Tuning a nanobody against a PTS lactose/cellobiose transporter subunit IIA

How can a protein grip a surface where oily side chains lie among charged ones? Covering the oily groups releases water, but a charge buried with them is costly unless it finds a partner. A largely helical site on the PTS lactose/cellobiose transporter subunit IIA from Eubacteriales poses this problem for a 124-residue nanobody. Every structure here, and every gain, loss or tie, is computed rather than measured.

Target sequence: MENLEITAVTLISNAGMAKSAAFEALQCVKSGSKEEAFKKLEEGDAYFSEAHRIHADLIQREAAGEDIKASLLMMHTEDQLNSAEMIRSLVRELIDVLI

Starting nanobody: QVQLVESGGGLVQAGGSLKVSCAASGRTFSDLSLAWFRQAPGKEREFVSGISFTGRTTYADSVKGRFTISRDNTKNTVSLQMDSLKPEDTAVYYCAAGYVFRKRLRNPDEYEYWGQGTQVTVSS

Predicted complex (target, then binder):
């Protein structure tokens, strides 16, 4: 039997790694390494895709009738996924506009 | 590795319109900035228009208001809509791509990947 708490933590961890990669990309640009910055953005996109995949699976399972209980931890998956996408978008704009 | 293929060139009368497109193959299109350059016989290659990886656009003064650059990250394409065409726009148009920031879109040395070009001819 799958432990939904472990699934939620895995989603949140990937979202966190996506945010970390975005901030590292910004740091790379500040030090003059544009190629490394884009590599970090790509790494961040990979982490975000995994978090999104986990979330999409949970949505599909609930739509199919599985009882996915609401909890503070499960609500946290939503805010972490949204913040990761927002930070990714903001960092890309900062890199493109300010540098 | 990225490969670029232009299409849509041709012959058009002055005052007319034409759309050129560039299809990219390979990964990471959404991280690439794209640009159009052109070269007329006997002249140096010149910047026409660019669009950054976040969608910011820049135009050469000679085409501003007449040309519109756009990108479609789902189709991996960049397009240049050319309106109010003049005989002076006659050139081979080249698609270019690279890891280029908005402020450097005009610089051809920033672009690693180039297409083979498509001819645009504007008759009087």
């Amino acid at each position: 039997m799958e432990n939904l708490e472990i699934t939620a933590v895995t989603l949140i961890s990937n979202a966190g790694m996506a945010k970390s990669a975005a901030f590292e990309a910004l740091q790379c640009v500040k030090s003059g390494s544009k190629e490394e910055a884009f590599k970090k953005l790509e790494e961040g996109d990979a982490y975000f895709s995994e978090a999104h995949r986990i979330h999409a699976d949970l949505i599909q399972r609930e739509a199919a009738g599985e009882d996915i209980k609401a909890s503070l931890l499960m609500m946290h998956t939503e805010d972490q996924l949204n913040s990761a996408e927002m930070i990714r978008s903001l960092v890309r704009e900062l890199i493109d506009v300010l540098i | 590795q990225v490969q670029l293929v232009e299409s849509g060139g041709g012959l058009v009368q002055a005052g007319g319109s034409l759309k050129v497109s560039c299809a990219a193959s390979g990964r990471t299109f959404s991280d690439l900035s794209l640009a159009w350059f052109r070269q007329a016989p006997g002249k140096e290659r010149e910047f026409v228009s660019g669009i950054s990886f976040t969608g910011r656009t820049t135009y050469a003064d000679s085409v501003k208001g007449r040309f519109t650059i756009s990108r479609d990250n789902t189709k991996n394409t960049v397009s240049l809509q050319m309106d109010s065409l003049k005989p002076e726009d006659t050139a081979v148009y080249y698609c270019a791509a690279g890891y280029v920031f908005r402020k450097r879109l005009r610089n051809p040395d920033e672009y690693e990947y180039w297409g083979q070009g498509t001819q645009v001819t504007v008759s009087s």

Residues are numbered sequentially along each chain, without an antibody scheme. All mutations are in the binder, in or beside its loops CDR1, CDR2 and CDR3. Each round is compared with the reference, the best design so far, and only an improvement is carried forward. The first reference is the starting nanobody, whose placement on the target is uncertain.

Round 1. Problem: Is p.Arg102Ala likely to make the binder stickier toward the target? Solution: Yes, it is predicted to be stickier, and it becomes the reference. The complex now takes a defined shape, with the backbone of Ala102 in CDR3 hydrogen bonding to target Asp96. The arginine's contacts are unknown, but removing its long, charged side chain may let the loop come close enough to use its main chain.

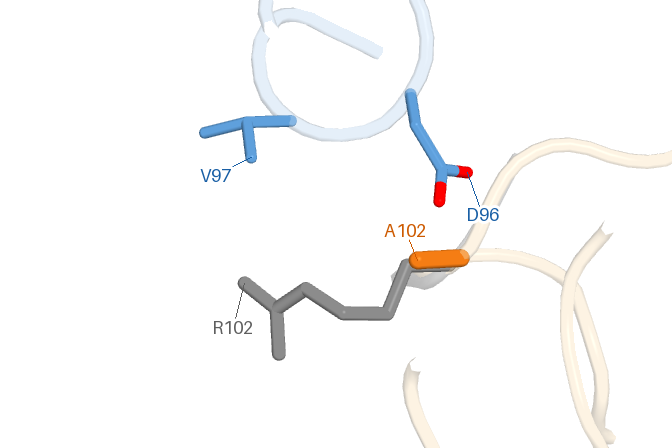
The p.Arg102Ala site near target Asp96 and Val97, with the old side chain gray, the new one orange and target residues blue. These views use one predicted model apiece and draw its polar contacts as dashes; only those that persist from model to model count as bonds in the text.

Round 2. Problem: Evaluate the combined effect of p.Arg27Asp, p.Thr54Val and p.Tyr99Phe on affinity for the target. Solution: Predicted affinity decreases sharply. In the reference, Arg27 in CDR1 forms a salt bridge with target Glu42, which aspartate would be expected to repel. Thr54 in CDR2 lies against target Arg92, Glu93 and Asp96 and hydrogen bonds to the last, which a valine side chain cannot do. Tyr99 in CDR3, beside target Phe38, loses its hydroxyl. The variant cannot be reliably placed, and the blame cannot be divided.

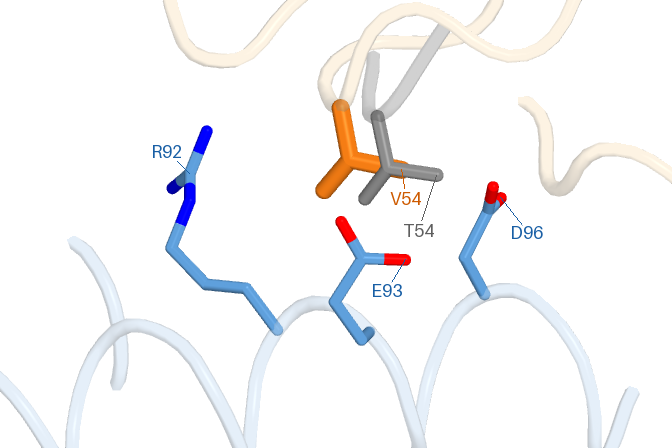
The p.Thr54Val site with target Arg92, Glu93 and Asp96.

Round 3. Problem: True or false: the p.Tyr99Ile variant would outperform the reference in binding the target. Solution: False, the two are predicted to tie, so tyrosine stays. Both residues hydrogen bond through their backbone to target Lys34 and rest against target Phe38, and isoleucine also leans on that lysine. A backbone bond needs no particular side chain, and a branched hydrocarbon apparently covers the target's ring well enough.

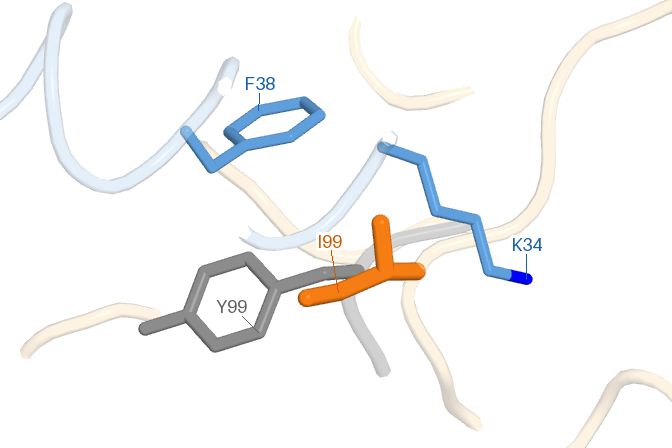
The p.Tyr99Ile site with target Lys34 and Phe38.

Round 4. Problem: Describe the change in predicted affinity resulting from p.Asp31Val. Solution: Predicted affinity rises, and the mutation is kept. Asp31 in CDR1 has a salt bridge with target Arg92 but sits close to the like charge of target Asp45. Valine gives up both and nestles against target Leu41 and Glu42. Binder Ser30 gains a hydrogen bond to target Asp45 and binder Phe53 reaches target Leu41, while binder Lys103 slips off target Ile99. Relieved repulsion and better nonpolar contact seem to outweigh the salt bridge.

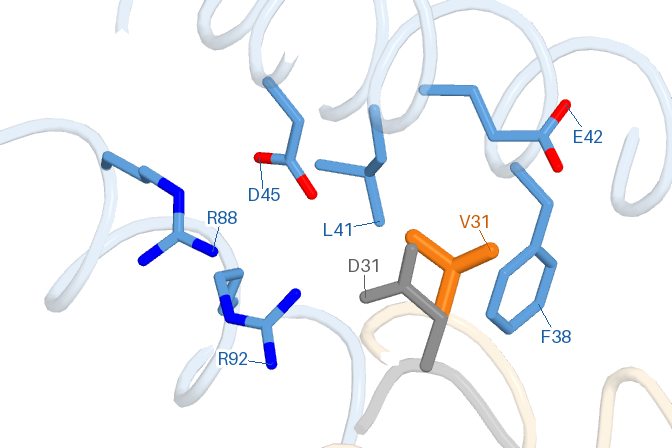
The p.Asp31Val site with target Leu41, Glu42, Asp45 and Arg92.

Round 5. Problem: True or false: p.Ser52Phe would boost the binder's affinity for the target. Solution: False; predicted affinity goes far down. Ser52 in CDR2 hydrogen bonds to target Asp96, and with phenylalanine no dependable complex emerges. The ring has no hydrogen bond to offer the carboxylate and probably needs more room than the serine leaves.

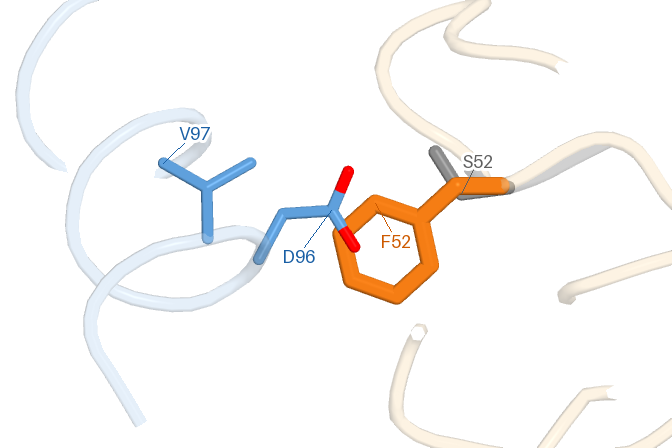
The p.Ser52Phe variant overlaid on the reference pose, near target Asp96 and Val97.

Round 6. Problem: Would p.Phe53Leu disrupt binding to the target? Solution: Yes, binding is predicted to weaken. Phe53 in CDR2 spreads across target Phe38, Leu41, Arg92 and Asp96. Leucine keeps the backbone hydrogen bond to target Arg92 and still meets target Phe38 and Asp96, but no longer lies against the leucine or arginine. Being hydrophobic is apparently not enough without the ring's breadth.

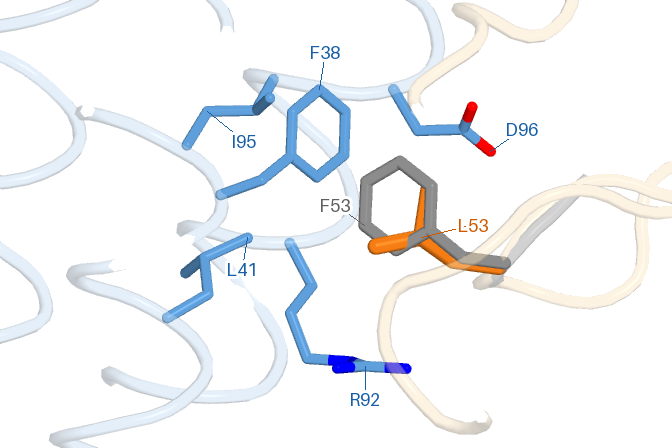
The p.Phe53Leu site with target Phe38, Leu41, Arg92 and Asp96.

Round 7. Problem: Is p.Arg56Lys likely to make the binder stickier toward the target? Solution: Yes, it is modelled as stickier, and lysine enters the reference. At this CDR2 position, both residues form a salt bridge with target Glu93 and lie along target Val97. Each has a positive tip on a hydrocarbon stem, which suits an acid beside a nonpolar residue. The unchanged contacts do not explain lysine's advantage.

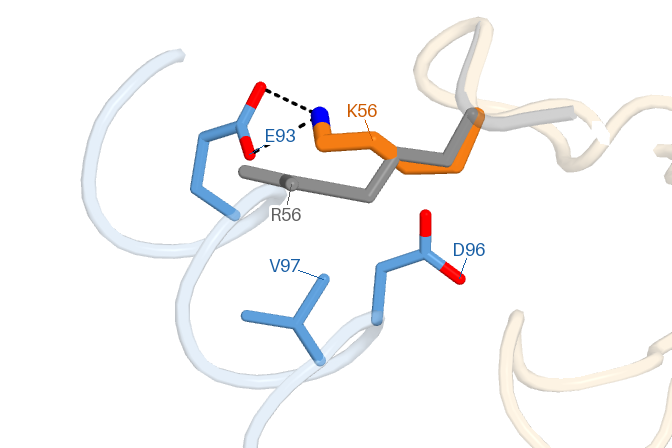
The p.Arg56Lys site with target Glu93, Asp96 and Val97.

Round 8. Problem: Evaluate the combined effect of p.Ser30Asp, p.Phe101Tyr and p.Glu110Asp on affinity for the target. Solution: Computed affinity decreases greatly, and the binding position becomes uncertain. Ser30 in CDR1 hydrogen bonds to target Asp45, so aspartate would set acid against acid. In CDR3, Phe101 sits among target Lys34, Phe38, Ile95 and Ile99, where an added hydroxyl may lack a partner. Shortening Glu110 could strain its salt bridge with target Lys34. Any of these might be responsible.

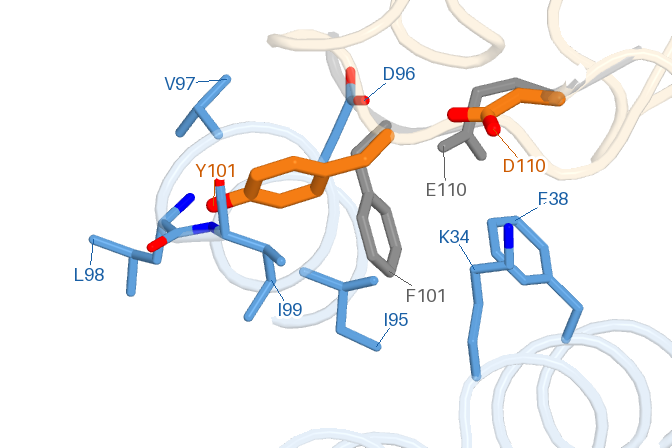
The variant with p.Phe101Tyr and p.Glu110Asp overlaid on the reference pose, near target Lys34, Phe38, Ile95 and Ile99.

Round 9. Problem: True or false: a variant with p.Arg27His, p.Tyr99Met and p.Phe101Lys would outperform the reference in binding the target. Solution: False, it is predicted to underperform badly. His27 reduces the salt bridge with target Glu42 to a hydrogen bond, while Met99 retains tyrosine's contacts. Lys101 leaves target Lys34, Phe38 and Ile95, lying instead against target Asp96 and Ile99 and bonding to the latter's backbone. In CDR2, Ser52 and Thr54 lose their hydrogen bonds to target Asp96, which pairs with binder Lys56. Binder Phe53 loses target Leu41, and binder Thr54 touches target Glu93. The new lysine is a suspect, though this round does not isolate it.

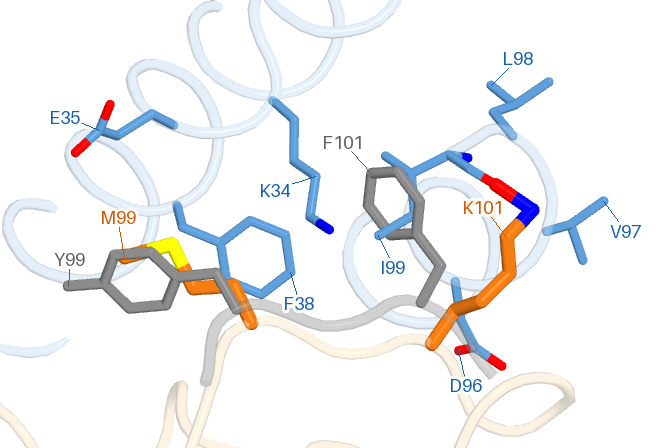
The p.Phe101Lys and p.Tyr99Met sites with target Lys34, Phe38, Asp96 and Ile99.

Round 10. Problem: Describe the change in predicted affinity resulting from p.Ser52Thr, p.Tyr99Trp and p.Val100Leu together. Solution: Predicted affinity falls steeply, leaving no trustworthy arrangement to inspect. Each mutation adds bulk: at Ser52, bonded to target Asp96; at Tyr99, against target Phe38; and at Val100 in CDR3, which only grazes those target residues. Crowding is plausible, but its source cannot be picked out here.

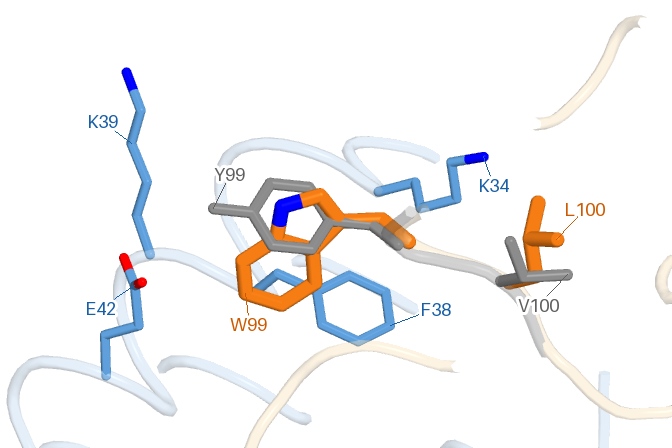
The variant with p.Tyr99Trp and p.Val100Leu overlaid on the reference pose, near target Lys34, Phe38 and Glu42.

Round 11. Problem: True or false: p.Thr54Lys, p.Phe101Ile and p.Arg106Val together would boost the binder's affinity for the target. Solution: False; modelled affinity drops a long way, and the binder has no settled placement. Lysine replaces the compact Thr54, which fits against target Arg92 and bonds to target Asp96, so both its length and its charge could be awkward. Isoleucine reshapes the contact with the target's Phe38 and Ile95 patch. Arg106 in CDR3 has no lasting contact to lose. The individual effects remain unknown.

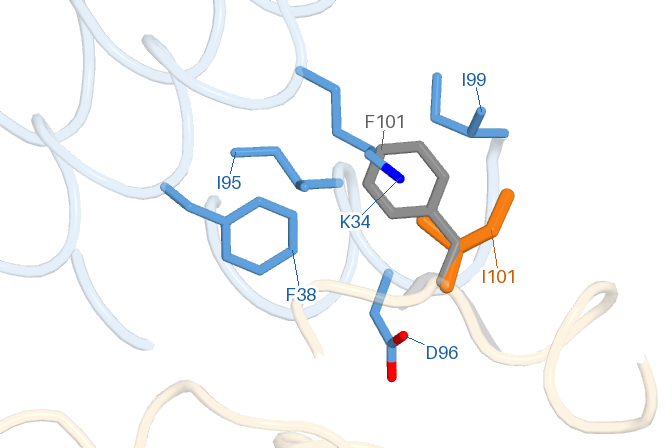
The variant with p.Phe101Ile overlaid on the reference pose, near target Lys34, Phe38, Ile95 and Ile99.

Round 12. Problem: Would p.Tyr99Trp alone disrupt binding to the target? Solution: Yes, binding is predicted to be severely disrupted. Tyrosine's backbone bond to target Lys34 and its contact with target Phe38 give way to an ill-defined complex. Since isoleucine is tolerated, tryptophan's double ring is probably too large. This mutation could by itself account for round 10, which leaves its companions there unjudged.

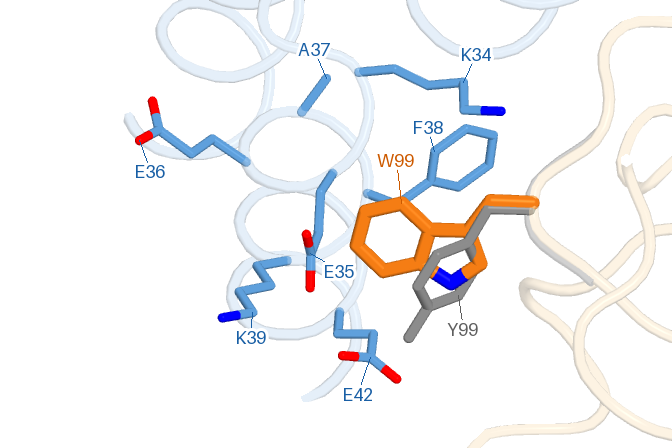
The p.Tyr99Trp variant overlaid on the reference pose, near target Lys34, Glu35, Phe38 and Lys39.

Round 13. Problem: Is p.Lys103Val likely to make the binder stickier toward the target? Solution: No, it is predicted to be much less sticky. In the current reference, Lys103 in CDR3 again lies against target Ile99 and hydrogen bonds to its backbone. Valine lacks both the reach and the amino group, and the variant finds no clear position. Because this contact comes and goes among good designs, it may not explain the whole loss.

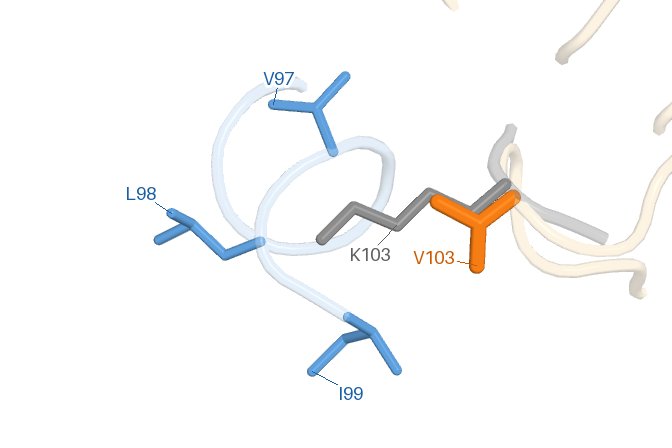
The p.Lys103Val variant overlaid on the reference pose, near target Val97, Leu98 and Ile99.

Round 14. Problem: Evaluate the effect of p.Ser52Lys on affinity for the target. Solution: Expected affinity decreases sharply. Lysine might in principle turn serine's hydrogen bond with target Asp96 into a salt bridge, yet no convincing complex forms. Taken with the phenylalanine result, this suggests a space too tight for a large side chain, even one of complementary charge.

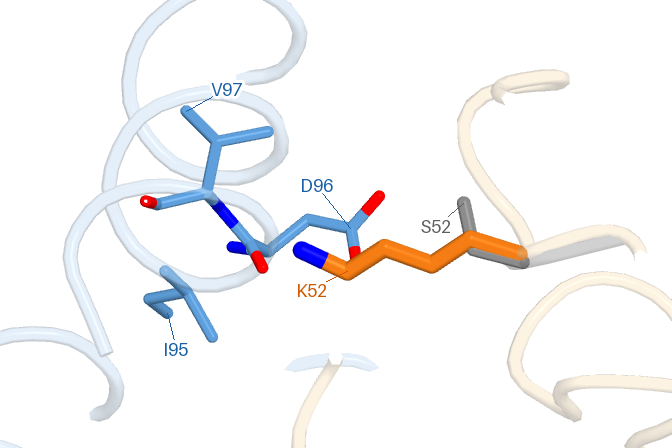
The p.Ser52Lys variant overlaid on the reference pose, near target Ile95, Asp96 and Val97.

Round 15. Problem: True or false: a variant with p.Thr58Ala, p.Phe101Val and p.Asn107Asp would outperform the reference in binding the target. Solution: True, it is predicted to outperform it, and all three mutations are kept. Val101 holds on to target Phe38 and Ile95, releases target Lys34 and Ile99, and meets target Asp96. Binder Phe53 now also reaches target Ile95, hinting at a closer fit. Position 58 in CDR2 and position 107 in CDR3 make no persistent contact before or after, but indirect effects are possible, so valine cannot take sole credit.

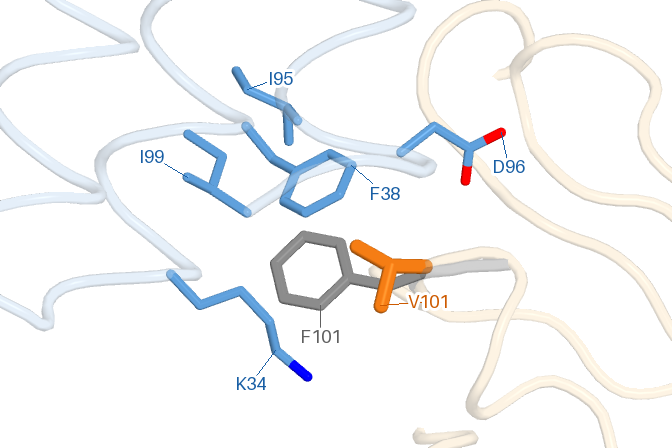
The p.Phe101Val site with target Lys34, Phe38, Ile95, Asp96 and Ile99.

Round 16. Problem: Describe the change in predicted affinity resulting from p.Lys56Phe. Solution: Predicted affinity falls heavily, and the binder's placement becomes unreliable. Phenylalanine might cover target Val97, as lysine does, but cannot replace the salt bridge to target Glu93. With both arginine and lysine accommodated, a positive charge on a flexible stem appears to be what this position needs.

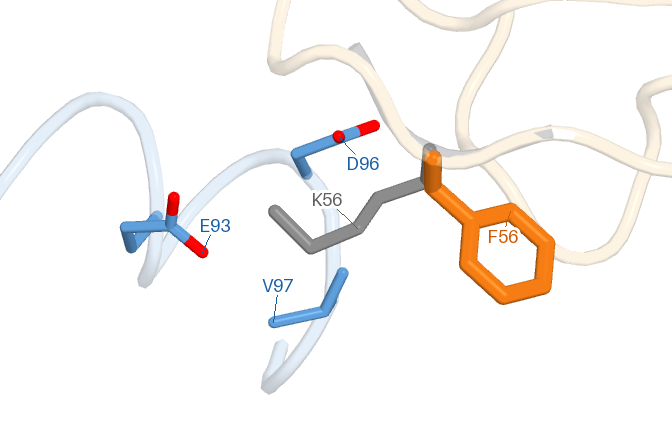
The p.Lys56Phe variant overlaid on the reference pose, near target Glu93, Asp96 and Val97.

Round 17. Problem: True or false: p.Val101Lys would boost the binder's affinity for the target. Solution: False; computed affinity goes far down. Lysine abandons target Phe38 and Ile95, stays against target Asp96, and reaches target Ile99, bonding to its backbone. Binder Ser52 loses target Asp96, and binder Phe53 loses target Leu41 and Ile95. New contacts from binder Lys56 to target Asp96 and binder Thr54 to target Glu93 do not compensate. Much of round 9's rearrangement thus recurs with lysine alone, suggesting that a charge here unsettles the nonpolar center.

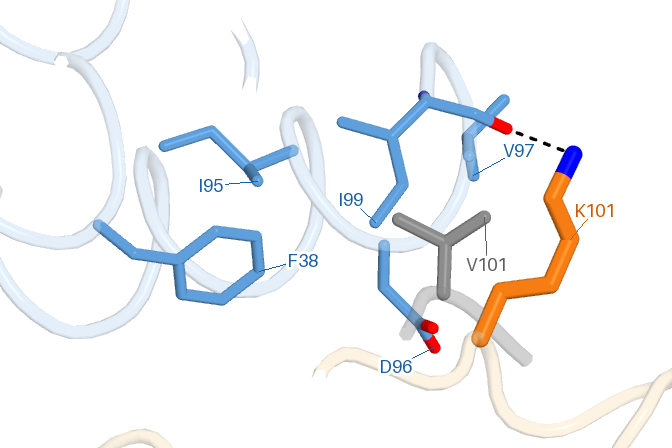
The p.Val101Lys site with target Phe38, Ile95, Asp96 and Ile99.

Round 18. Problem: Would p.Phe53Leu disrupt binding to the target in the present reference? Solution: Yes, the predicted disruption is large. Phe53 now spans target Phe38, Leu41, Arg92, Ile95 and Asp96, and with leucine the complex is no longer well defined. The penalty exceeds that of round 6, perhaps because the binder depends more on this ring once position 101 has lost its own.

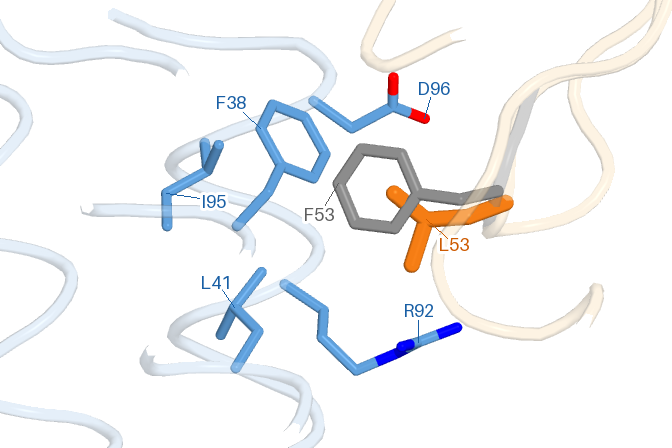
The p.Phe53Leu variant overlaid on the reference pose, near target Phe38, Leu41, Arg92 and Ile95.

Round 19. Problem: Is p.Ser30Lys likely to make the binder stickier toward the target? Solution: No, it is predicted to be less sticky. The backbone hydrogen bond to target Arg92 survives, but serine's bond to target Asp45 disappears with no salt bridge in its place. Binder Glu112 also ends up near the like charge of target Glu35. A short hydroxyl seems better placed for this aspartate than a long amine.

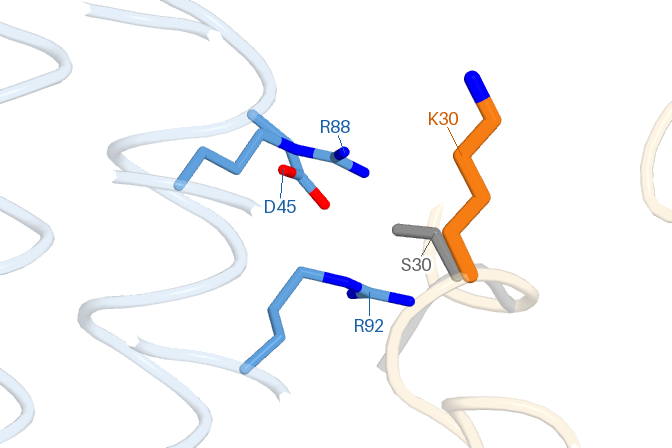
The p.Ser30Lys site with target Asp45, Arg88 and Arg92.

The best design overall comes from round 15 and carries p.Asp31Val, p.Arg56Lys, p.Thr58Ala, p.Phe101Val, p.Arg102Ala and p.Asn107Asp. It is predicted to bind far better than the start, through a well-defined interface.

Final nanobody: QVQLVESGGGLVQAGGSLKVSCAASGRTFSVLSLAWFRQAPGKEREFVSGISFTGKTAYADSVKGRFTISRDNTKNTVSLQMDSLKPEDTAVYYCAAGYVVAKRLRDPDEYEYWGQGTQVTVSS

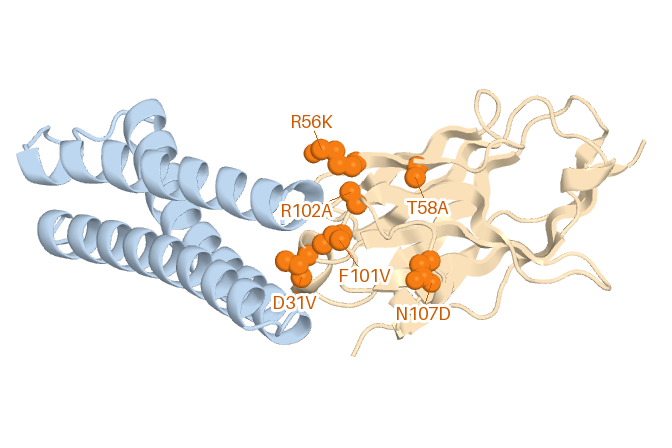
The whole final complex, with the target pale blue, the binder pale orange and side chains that differ from the start as orange spheres.

What does this target want from a binder? The predictions favor nonpolar cover for its Phe38, Leu41 and Ile95, supplied by a broad aromatic ring at binder position 53, valine at 31, a hydrophobic residue such as valine at 101, and tyrosine or isoleucine at 99. They favor small hydrogen-bonding partners for its aspartates: binder Ser52, Thr54 and the backbone of Ala102 for target Asp96, and binder Ser30 for target Asp45. Salt bridges complete the modelled interface, from binder Lys56 to target Glu93 and binder Glu110 to target Lys34, although Thr54 and Glu110 are never varied alone.

The predictions argue against large side chains at binder position 52, leucine at 53, tryptophan at 99, lysine at 30 or 101, aspartate at 31, arginine at 102, and giving up the basic residue at 56 or 103. A nearby acid on the target is not, by itself, a reason to add a lysine.